The target was an enoyl-CoA hydratase from Burkholderiaceae, possibly a single domain of it, and the binder was an antibody Fv with a heavy chain (HC) and a light chain (LC).

Target sequence: MKFAFYKGNSSLLDKLISWWMRGPYSHVEVILGEGPRGTYTIASSVPGIGVRIATHQTLPLDEWDIIDGPGNIDAARAWFEKRVGAPYDYVGLLGFVLRPATGDARGKYWCSEAALEAIGFPGAWRYDPNAMFDVITYSARAARA

Starting design: VH: EVQLVESGGGLIQPGGSLRLSCVVSGFTIRFYEMSWIRQAPGKGLEWVSVIHLNGNTYYADSVKGRFTISRDSSQNTLYLQMNSLRAEDTAVYYCARSEGYFSAWGQGTLVTVSS VL: DIQMTQSPSPLSASVGDRVTITCQASQDIYNQLNWYQQKPGKAPKLLIHDTSRLYAGVPSRFSGSGSGTDFTFTISSLQPEDIATYYCQQSADIETTFGGGTKVEIK

Predicted starting complex, target first:
């Protein structure tokens, strides 16, 4: 299945995430489907909305890197469908800054946490988008070896 | 229990206007894409319009410029404003929850456009 | 506009028969093909989405397969309650389109 990593710098929150995490990615989307003219069905947890699925979205390649990664697309879709409307986990995101501030994020998700949980990846709460990118790209390379 | 209930259908003259409503319970429309689909008597299904989470709206070419989809999240209600109605707009109109596919449907409201 | 061609239409079969309906898209729609059941006087009901994924609460005798432009819907053993019209729908394009429908009747 595929993941889209946001490397644009469109919001203050995006800039703070990229700066603090020492990497270019501030957001990640799970690709649940593809369509004509470079459109995608994407899913993540986003500020202000929480967990959502958005259809027919354009992902410009100057702002997004799309990579292949592990997981079952049907299981990931089921994971997101069950949790549409779950709130964004601002407190969990702050845990990367304010250790040991986090622990209880049940029913709340940030983008990489949601994506990793959707594919059954353990310890999803430990990963920002940059850490997720590195793990997924390493795993794809290792699977080919 | 997920329910979608359409209302506002009826008999109208060509050139007239109607506003359809769809009151939703069992889920919050603010978190979903919502669509209108219609079915002319004895005919197949035709997609009419969709409203996305970001407020963007899209329409079938046959209704573009005449129909407007909107929603009121505080009332959990979807709307279809239909203007400049034509005989070919005669159909049962369904509202549906969308995820690309249509996961939940109302029972429909009949719109008849006839002189 | 992506055109969907559905066949056969109509279809007659006996209780217990394996029923197969095909749907062909005018261009590649990847796996973005969905199947609906509509009984007379009722709203459509989603059976299968994304080619083969059975929607919650749908009996396992319903199945779907295919990719690209050619898709198949199967009822493994036709039941009396399966008498209905079946529609395919492509969701690859935002201007989504339905097939013409297949009315399944008992012989």
């Amino acid at each position: 299945m595929k993941f889209a990593f946001y490397k644009g710098n469109s919001s203050l929150l995006d800039k703070l995430i990229s700066w603090w995490m020492r990497g270019p990615y501030s957001h990640v989307e799970v690709i649940l489907g593809e369509g004509p003219r470079g459109t995608y069905t994407i899913a993540s947890s986003v500020p202000g909305i929480g967990v959502r699925i958005a259809t027919h979205q354009t992902l410009p390649l100057d702002e997004w890197d799309i990579i292949d990664g592990p997981g079952n697309i049907d299981a990931a879709r089921a994971w997101f469908e069950k949790r549409v409307g779950a709130p964004y986990d601002y407190v969990g995101l702050l845990g990367f800054v304010l250790r040991p501030a986090t622990g209880d994020a049940r029913g709340k998700y940030w983008c990489s946490e949601a994506a990793l949980e959707a594919i059954g990846f353990p310890g999803a709460w430990r990963y920002d988008p940059n850490a997720m990118f590195d793990v997924i790209t390493y795993s794809a390379r290792a699977a080919r070896a | 229990e997920v329910q979608l209930v359409e209302s506002g259908g009826g008999l109208i003259q060509p050139g007239g206007s109607l506003r359809l409503s769809c009151v939703v319970s069992g889920f919050t429309i603010r978190f979903y894409e919502m669509s209108w689909i219609r079915q002319a008597p004895g005919k197949g299904l035709e997609w009419v319009s969709v409203i996305h989470l970001n407020g963007n709206t899209y329409y079938a070419d046959s209704v573009k410029g005449r129909f407007t989809i909107s929603r009121d999240s505080s009332q959990n209600t979807l709307y279809l404003q239909m203007n400049s109605l034509r005989a070919e707009d005669t159909a049962v109109y369904y509202c549906a929850r969308s995820e690309g596919y249509f996961s939940a449907w109302g029972q429909g409201t009949l719109v008849t456009v006839s002189s | 506009d992506i055109q969907m061609t559905q066949s056969p239409s109509p279809l007659s079969a006996s209780v217990g028969d394996r029923v197969t309906i095909t749907c062909q898209a005018s261009q590649d729609i990847y796996n973005q093909l969905n199947w609906y059941q509509q009984k007379p006087g009722k709203a459509p009901k989603l059976l299968i989405h994304d080619t083969s994924r059975l929607y919650a609460g749908v009996p396992s005798r319903f199945s779907g397969s295919g990719s690209g432009t050619d898709f198949t819907f199967t009822i493994s053993s036709l039941q009396p309650e399966d008498i209905a019209t079946y529609y395919c729908q492509q969701s690859a394009d935002i201007e989504t389109t339905f097939g013409g429908g297949t009315k399944v009747e008992i012989k």

The site comprised strand residues E34–P36, T41, I49 and V51–A54, loop residues R37, T55, H56, V84 and G85, and helical residues I73, D74, R77 and E81. Numbering is sequential along each chain and follows no antibody scheme. All structures and binding effects were model predictions, and experiments might show otherwise.

## Trial 1: LC position 92

LC A92V probably impaired binding relative to the starting design, which was the initial baseline. In CDR-L3, A92 had hydrogen-bonded through its backbone to target H56. The variant could not be placed reliably, but a branched side chain may have crowded this loop against the target.

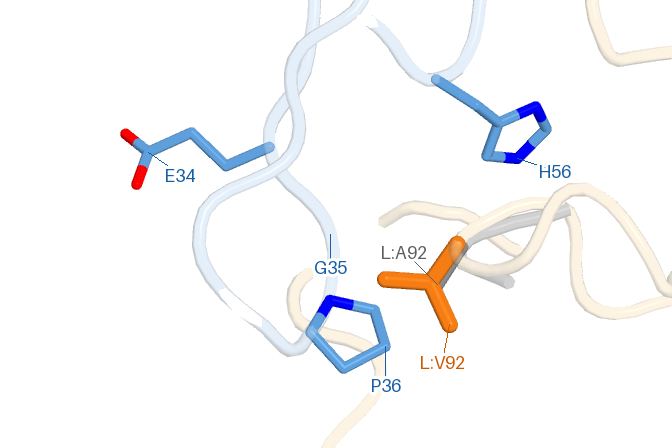
LC A92V is overlaid on the baseline pose near target E34, G35, P36 and H56, with the old side chain gray, the new orange and target residues blue. Throughout, dashed lines are the polar contacts of just the one model drawn; the text follows the consensus of the predictions, so the two can differ.

## Trial 2: HC position 100

If tested, HC G100H would be expected to fall behind the baseline. This CDR-H3 glycine had only grazed target T55, and the variant had no dependable pose. An imidazole ring may have been too bulky, or the loop may have needed glycine's conformational freedom.

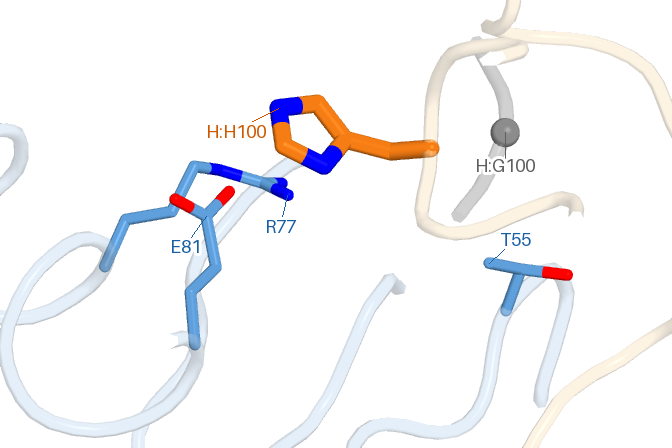
HC G100H is overlaid on the baseline pose near target T55, R77 and E81.

## Trial 3: LC position 32

According to the model, LC Q32A likely diminished binding. Q32, in CDR-L1, had made marginal contact with target G33 and E34, and the variant's placement was uncertain. Such light contact did not explain the loss, although alanine lacks glutamine's reach and polar amide.

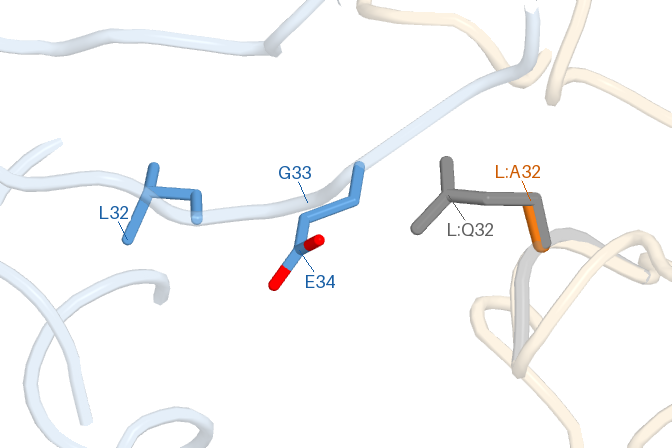
LC Q32A is overlaid on the baseline pose near target L32, G33 and E34.

## Trial 4: HC position 33 and LC position 30

With HC E33D and LC Y30L together, the predicted interaction lost strength. HC E33, in CDR-H1, had packed against target T55 and hydrogen-bonded to its backbone and side chain, while LC Y30, in CDR-L1, had covered target E34, G35 and P36. No reliable pose emerged. The shorter aspartate may have failed to reach T55, and leucine offered no flat ring, but neither effect was isolated.

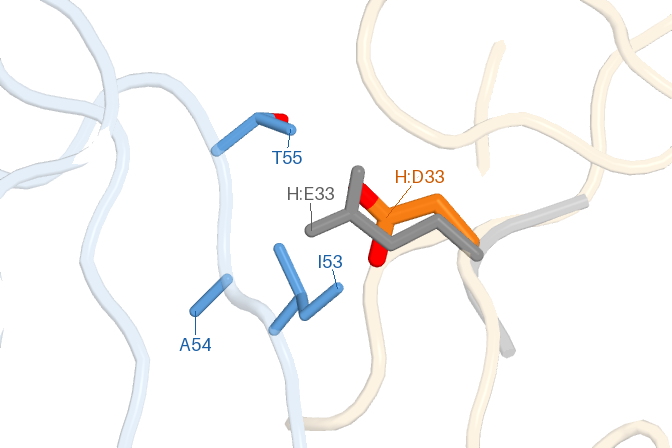
HC E33D is overlaid on the baseline pose near target I53, A54 and T55.

## Trial 5: HC position 33

HC E33R probably weakened binding. It exchanged the carboxylate that had bonded to target T55 for a longer, positive group that donates hydrogen bonds, and left the pose unresolved. Together with the preceding trial, this suggested that the position needed an acceptor of glutamate's length.

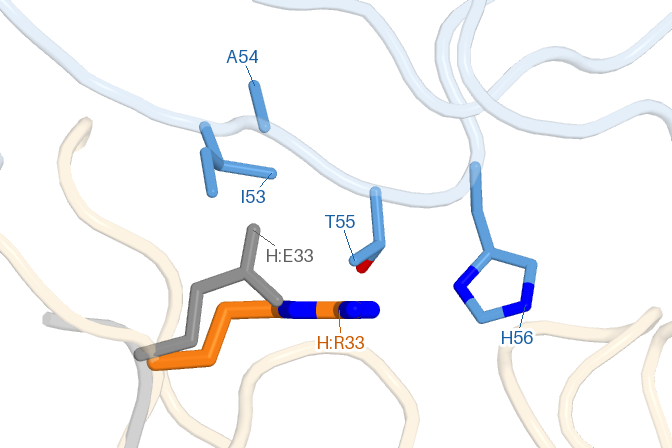
HC E33R is overlaid on the baseline pose near target I53, A54, T55 and H56.

## Trial 6: LC position 94

In a test, LC I94S would be expected to trail the baseline. I94, in CDR-L3, had met target H56 with both a backbone hydrogen bond and side-chain packing. The variant's position was uncertain, but serine could in principle keep the backbone bond, which pointed to lost nonpolar packing as the cause.

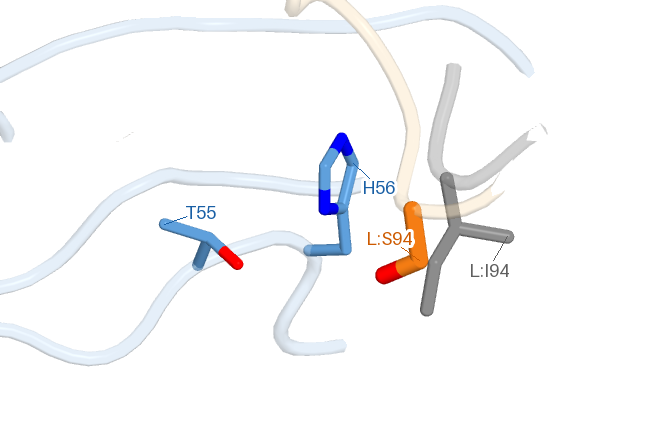
LC I94S is overlaid on the baseline pose near target T55 and H56.

## Trial 7: LC position 94

The model indicated that LC I94P likely reduced binding, and it again gave no trustworthy pose. Proline is nonpolar, but it lacks a backbone NH, constrains the loop and reaches less far than isoleucine. Like serine, it may have been unable to reproduce the fit against target H56.

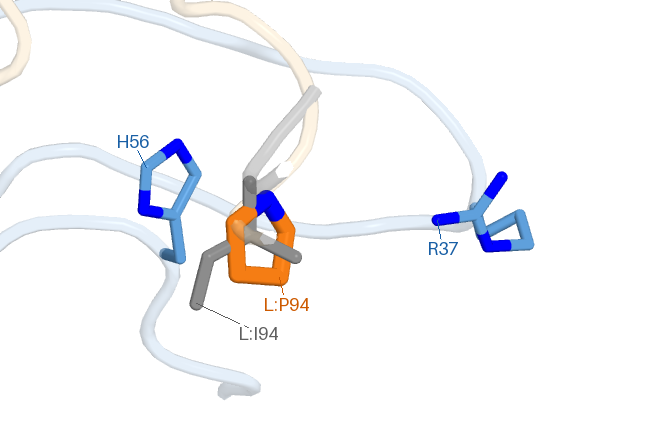
LC I94P is shown with target R37 and H56.

## Trial 8: HC position 31

The HC F31L variant kept about the predicted strength of the baseline and was not adopted. At this CDR-H1 position, leucine rested against target G85 just as phenylalanine had, so the contact apparently did not require an aromatic ring.

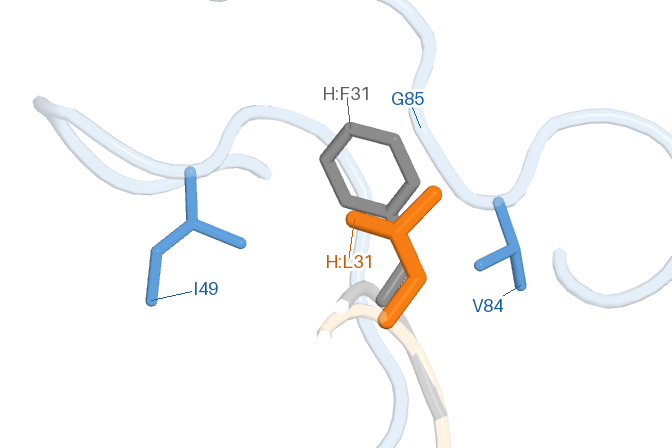
HC F31L is shown with target I49, V84 and G85.

## Trial 9: LC position 27

LC Q27Y probably made little difference to binding. In CDR-L1, glutamine had only brushed target P36, whereas tyrosine packed against it. Aromatic rings often pair well with proline, but this added contact brought no evident benefit, and Q27 was retained.

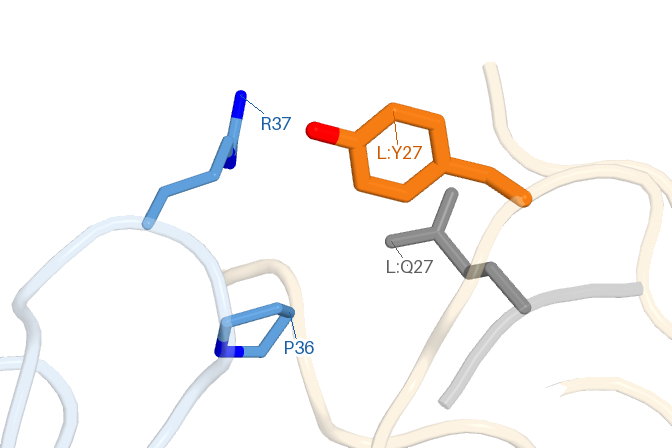
LC Q27Y is shown with target P36 and R37.

## Trial 10: LC position 92

If tested, LC A92G would be expected to come out ahead, and it became the new baseline. Glycine gave up the backbone hydrogen bond to target H56 and lay lightly against G35, P36, T39 and H56, while LC Q32 gained a hydrogen bond to the backbone of target E34. Since valine had fared worse than alanine, the position seemed short of room, and removing the methyl group may have let the neighbouring CDR-L1 settle.

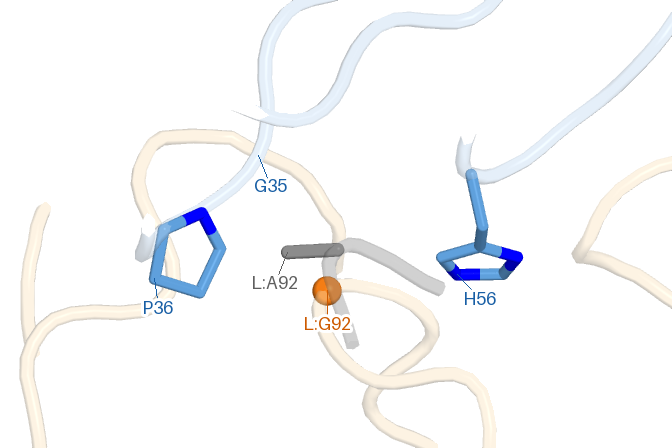
LC A92G is shown with target G35, P36 and H56.

## Trial 11: LC positions 53 and 93

By the model's account, LC R53I with LC D93E likely diminished binding greatly. In the baseline, R53 of CDR-L2 had packed and formed a salt bridge with target D74, while D93 of CDR-L3 had a salt bridge to target R37 and a backbone hydrogen bond to H56. The variant could not be positioned with confidence. Isoleucine removed one charge, and the longer glutamate may have misplaced the other, but their shares of the loss could not be separated.

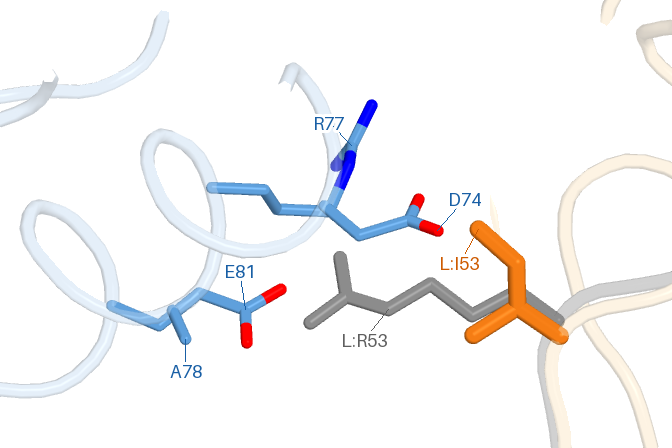
LC R53I is overlaid on the baseline pose near target D74, R77, A78 and E81.

## Trial 12: HC positions 31 and 99

With HC F31A and HC E99I, the predicted interaction gained strength, and both were carried forward. Alanine traded the packing on target G85 for light contact with I49, V51, R52, V84 and G85. In CDR-H3, E99 had scarcely reached target T55, whereas isoleucine packed against I53 and E81. LC G92 also recovered the backbone bond to target H56. Removing an acid near E81 may have eased repulsion, and the smaller alanine may have allowed a closer approach, though neither replacement was tried alone.

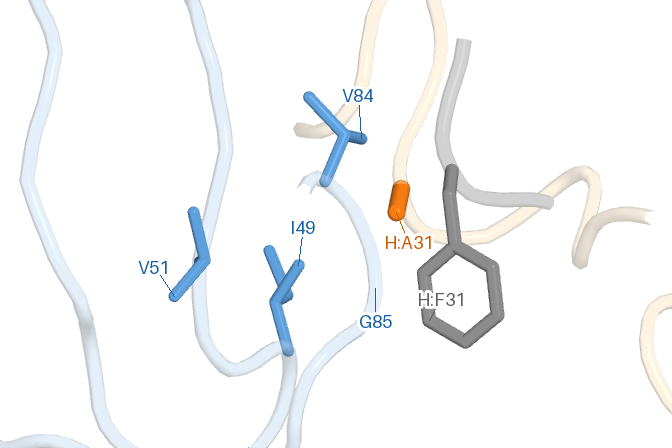
HC F31A is shown with target I49, V51, V84 and G85.

## Trial 13: HC position 28

HC T28V probably left binding much as it was, and it was not kept. Both residues at this CDR-H1 position merely skimmed target G85. Valine resembles threonine in shape, so the hydroxyl group seemed to contribute little.

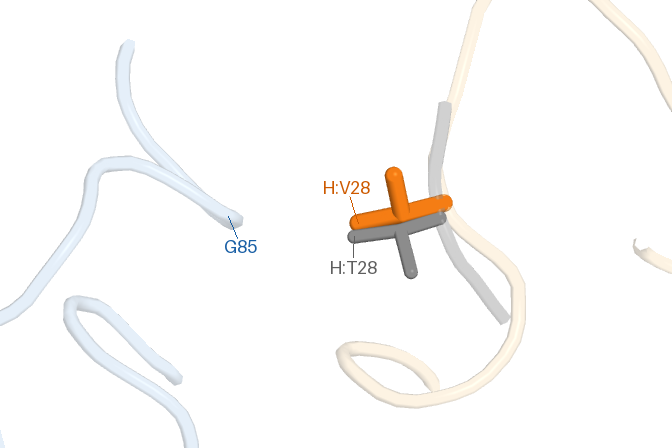
HC T28V is shown with target G85.

## Trial 14: HC position 52

If tested, HC H52K would be expected to outperform the baseline, which it replaced. The CDR-H2 histidine had hardly contacted target T55, whereas lysine hydrogen-bonded to the T55 backbone and to the side chains of T55 and H56. HC L53 also gained packing against target A54. Lysine's length and flexibility plausibly brought a donor to groups that the ring had been unable to engage.

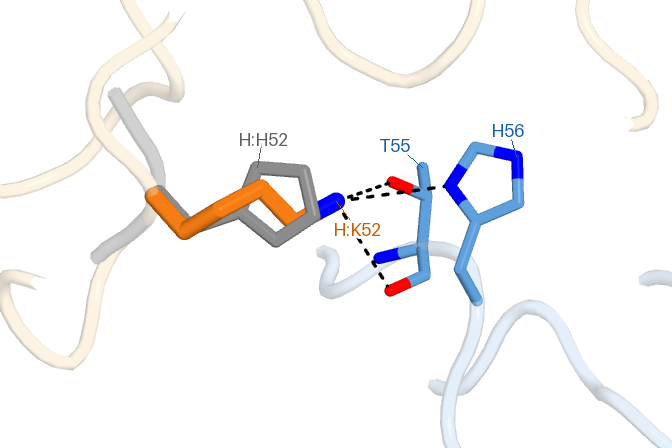
HC H52K is shown with target T55 and H56.

## Trial 15: HC position 99 and LC position 30

The model indicated that HC I99T with LC Y30S likely enhanced binding, and both were retained. Threonine kept isoleucine's packing against target I53 and E81, and added a hydrogen bond to E81 and another, through its backbone, to R77. Serine kept tyrosine's packing against target G35 and P36 and added a hydrogen bond to the E34 backbone.

Elsewhere, HC A31 packed against target V84, HC Y101 gained packing and a hydrogen bond with target R77, and LC R53 no longer lay near the like charge of R77. Both small hydroxyl residues appeared to add polar contacts without sacrificing fit, but the gain could be assigned only to the pair.

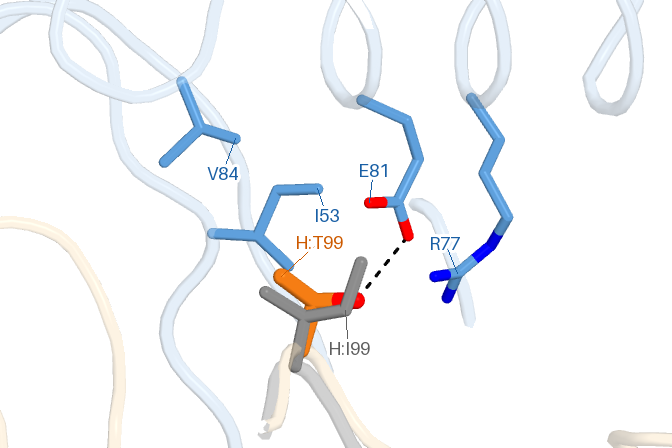
HC I99T is shown with target I53, R77, E81 and V84.

## Requirements of the site

The best design carried HC F31A, H52K and E99T with LC Y30S and A92G. It was predicted to bind far better than the starting design, with moderate confidence in the modelled interface.

Final design: VH: EVQLVESGGGLIQPGGSLRLSCVVSGFTIRAYEMSWIRQAPGKGLEWVSVIKLNGNTYYADSVKGRFTISRDSSQNTLYLQMNSLRAEDTAVYYCARSTGYFSAWGQGTLVTVSS VL: DIQMTQSPSPLSASVGDRVTITCQASQDISNQLNWYQQKPGKAPKLLIHDTSRLYAGVPSRFSGSGSGTDFTFTISSLQPEDIATYYCQQSGDIETTFGGGTKVEIK

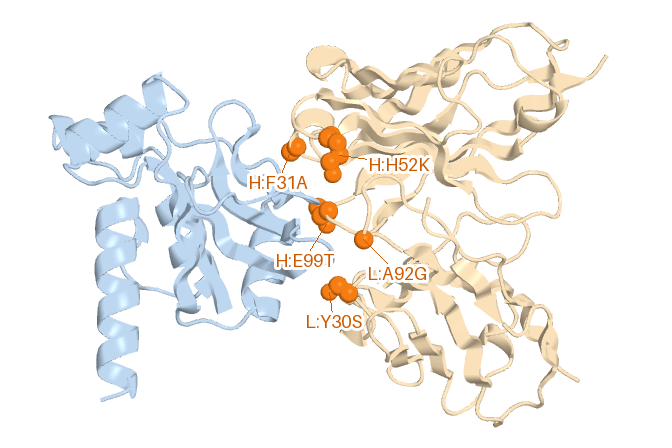
The final complex is shown with the target pale blue, the binder pale orange and the side chains that differ from the start as orange spheres.

The predictions favored an interface centred on target T55 and H56, met by a glutamate acceptor at HC 33, a long donor at HC 52, the CDR-L3 backbone and isoleucine packing at LC 94. Around it, they favored complementary charges, with LC D93 facing target R37, LC D50 facing R77 and LC R53 facing D74. Hydrogen-bonding threonine at HC 99 and tyrosine at HC 101 suited target R77 and E81. Glycine was preferred at LC 92, and small residues at LC 30 and HC 31 were also favored, though only within paired replacements.

The predictions argued against bulk at LC 92 or HC 100, truncating LC Q32, reversing the charge at HC 33, serine or proline at LC 94, and altering LC R53 and D93 together. The replacements tried at LC 27 and HC 28 offered no predicted advantage.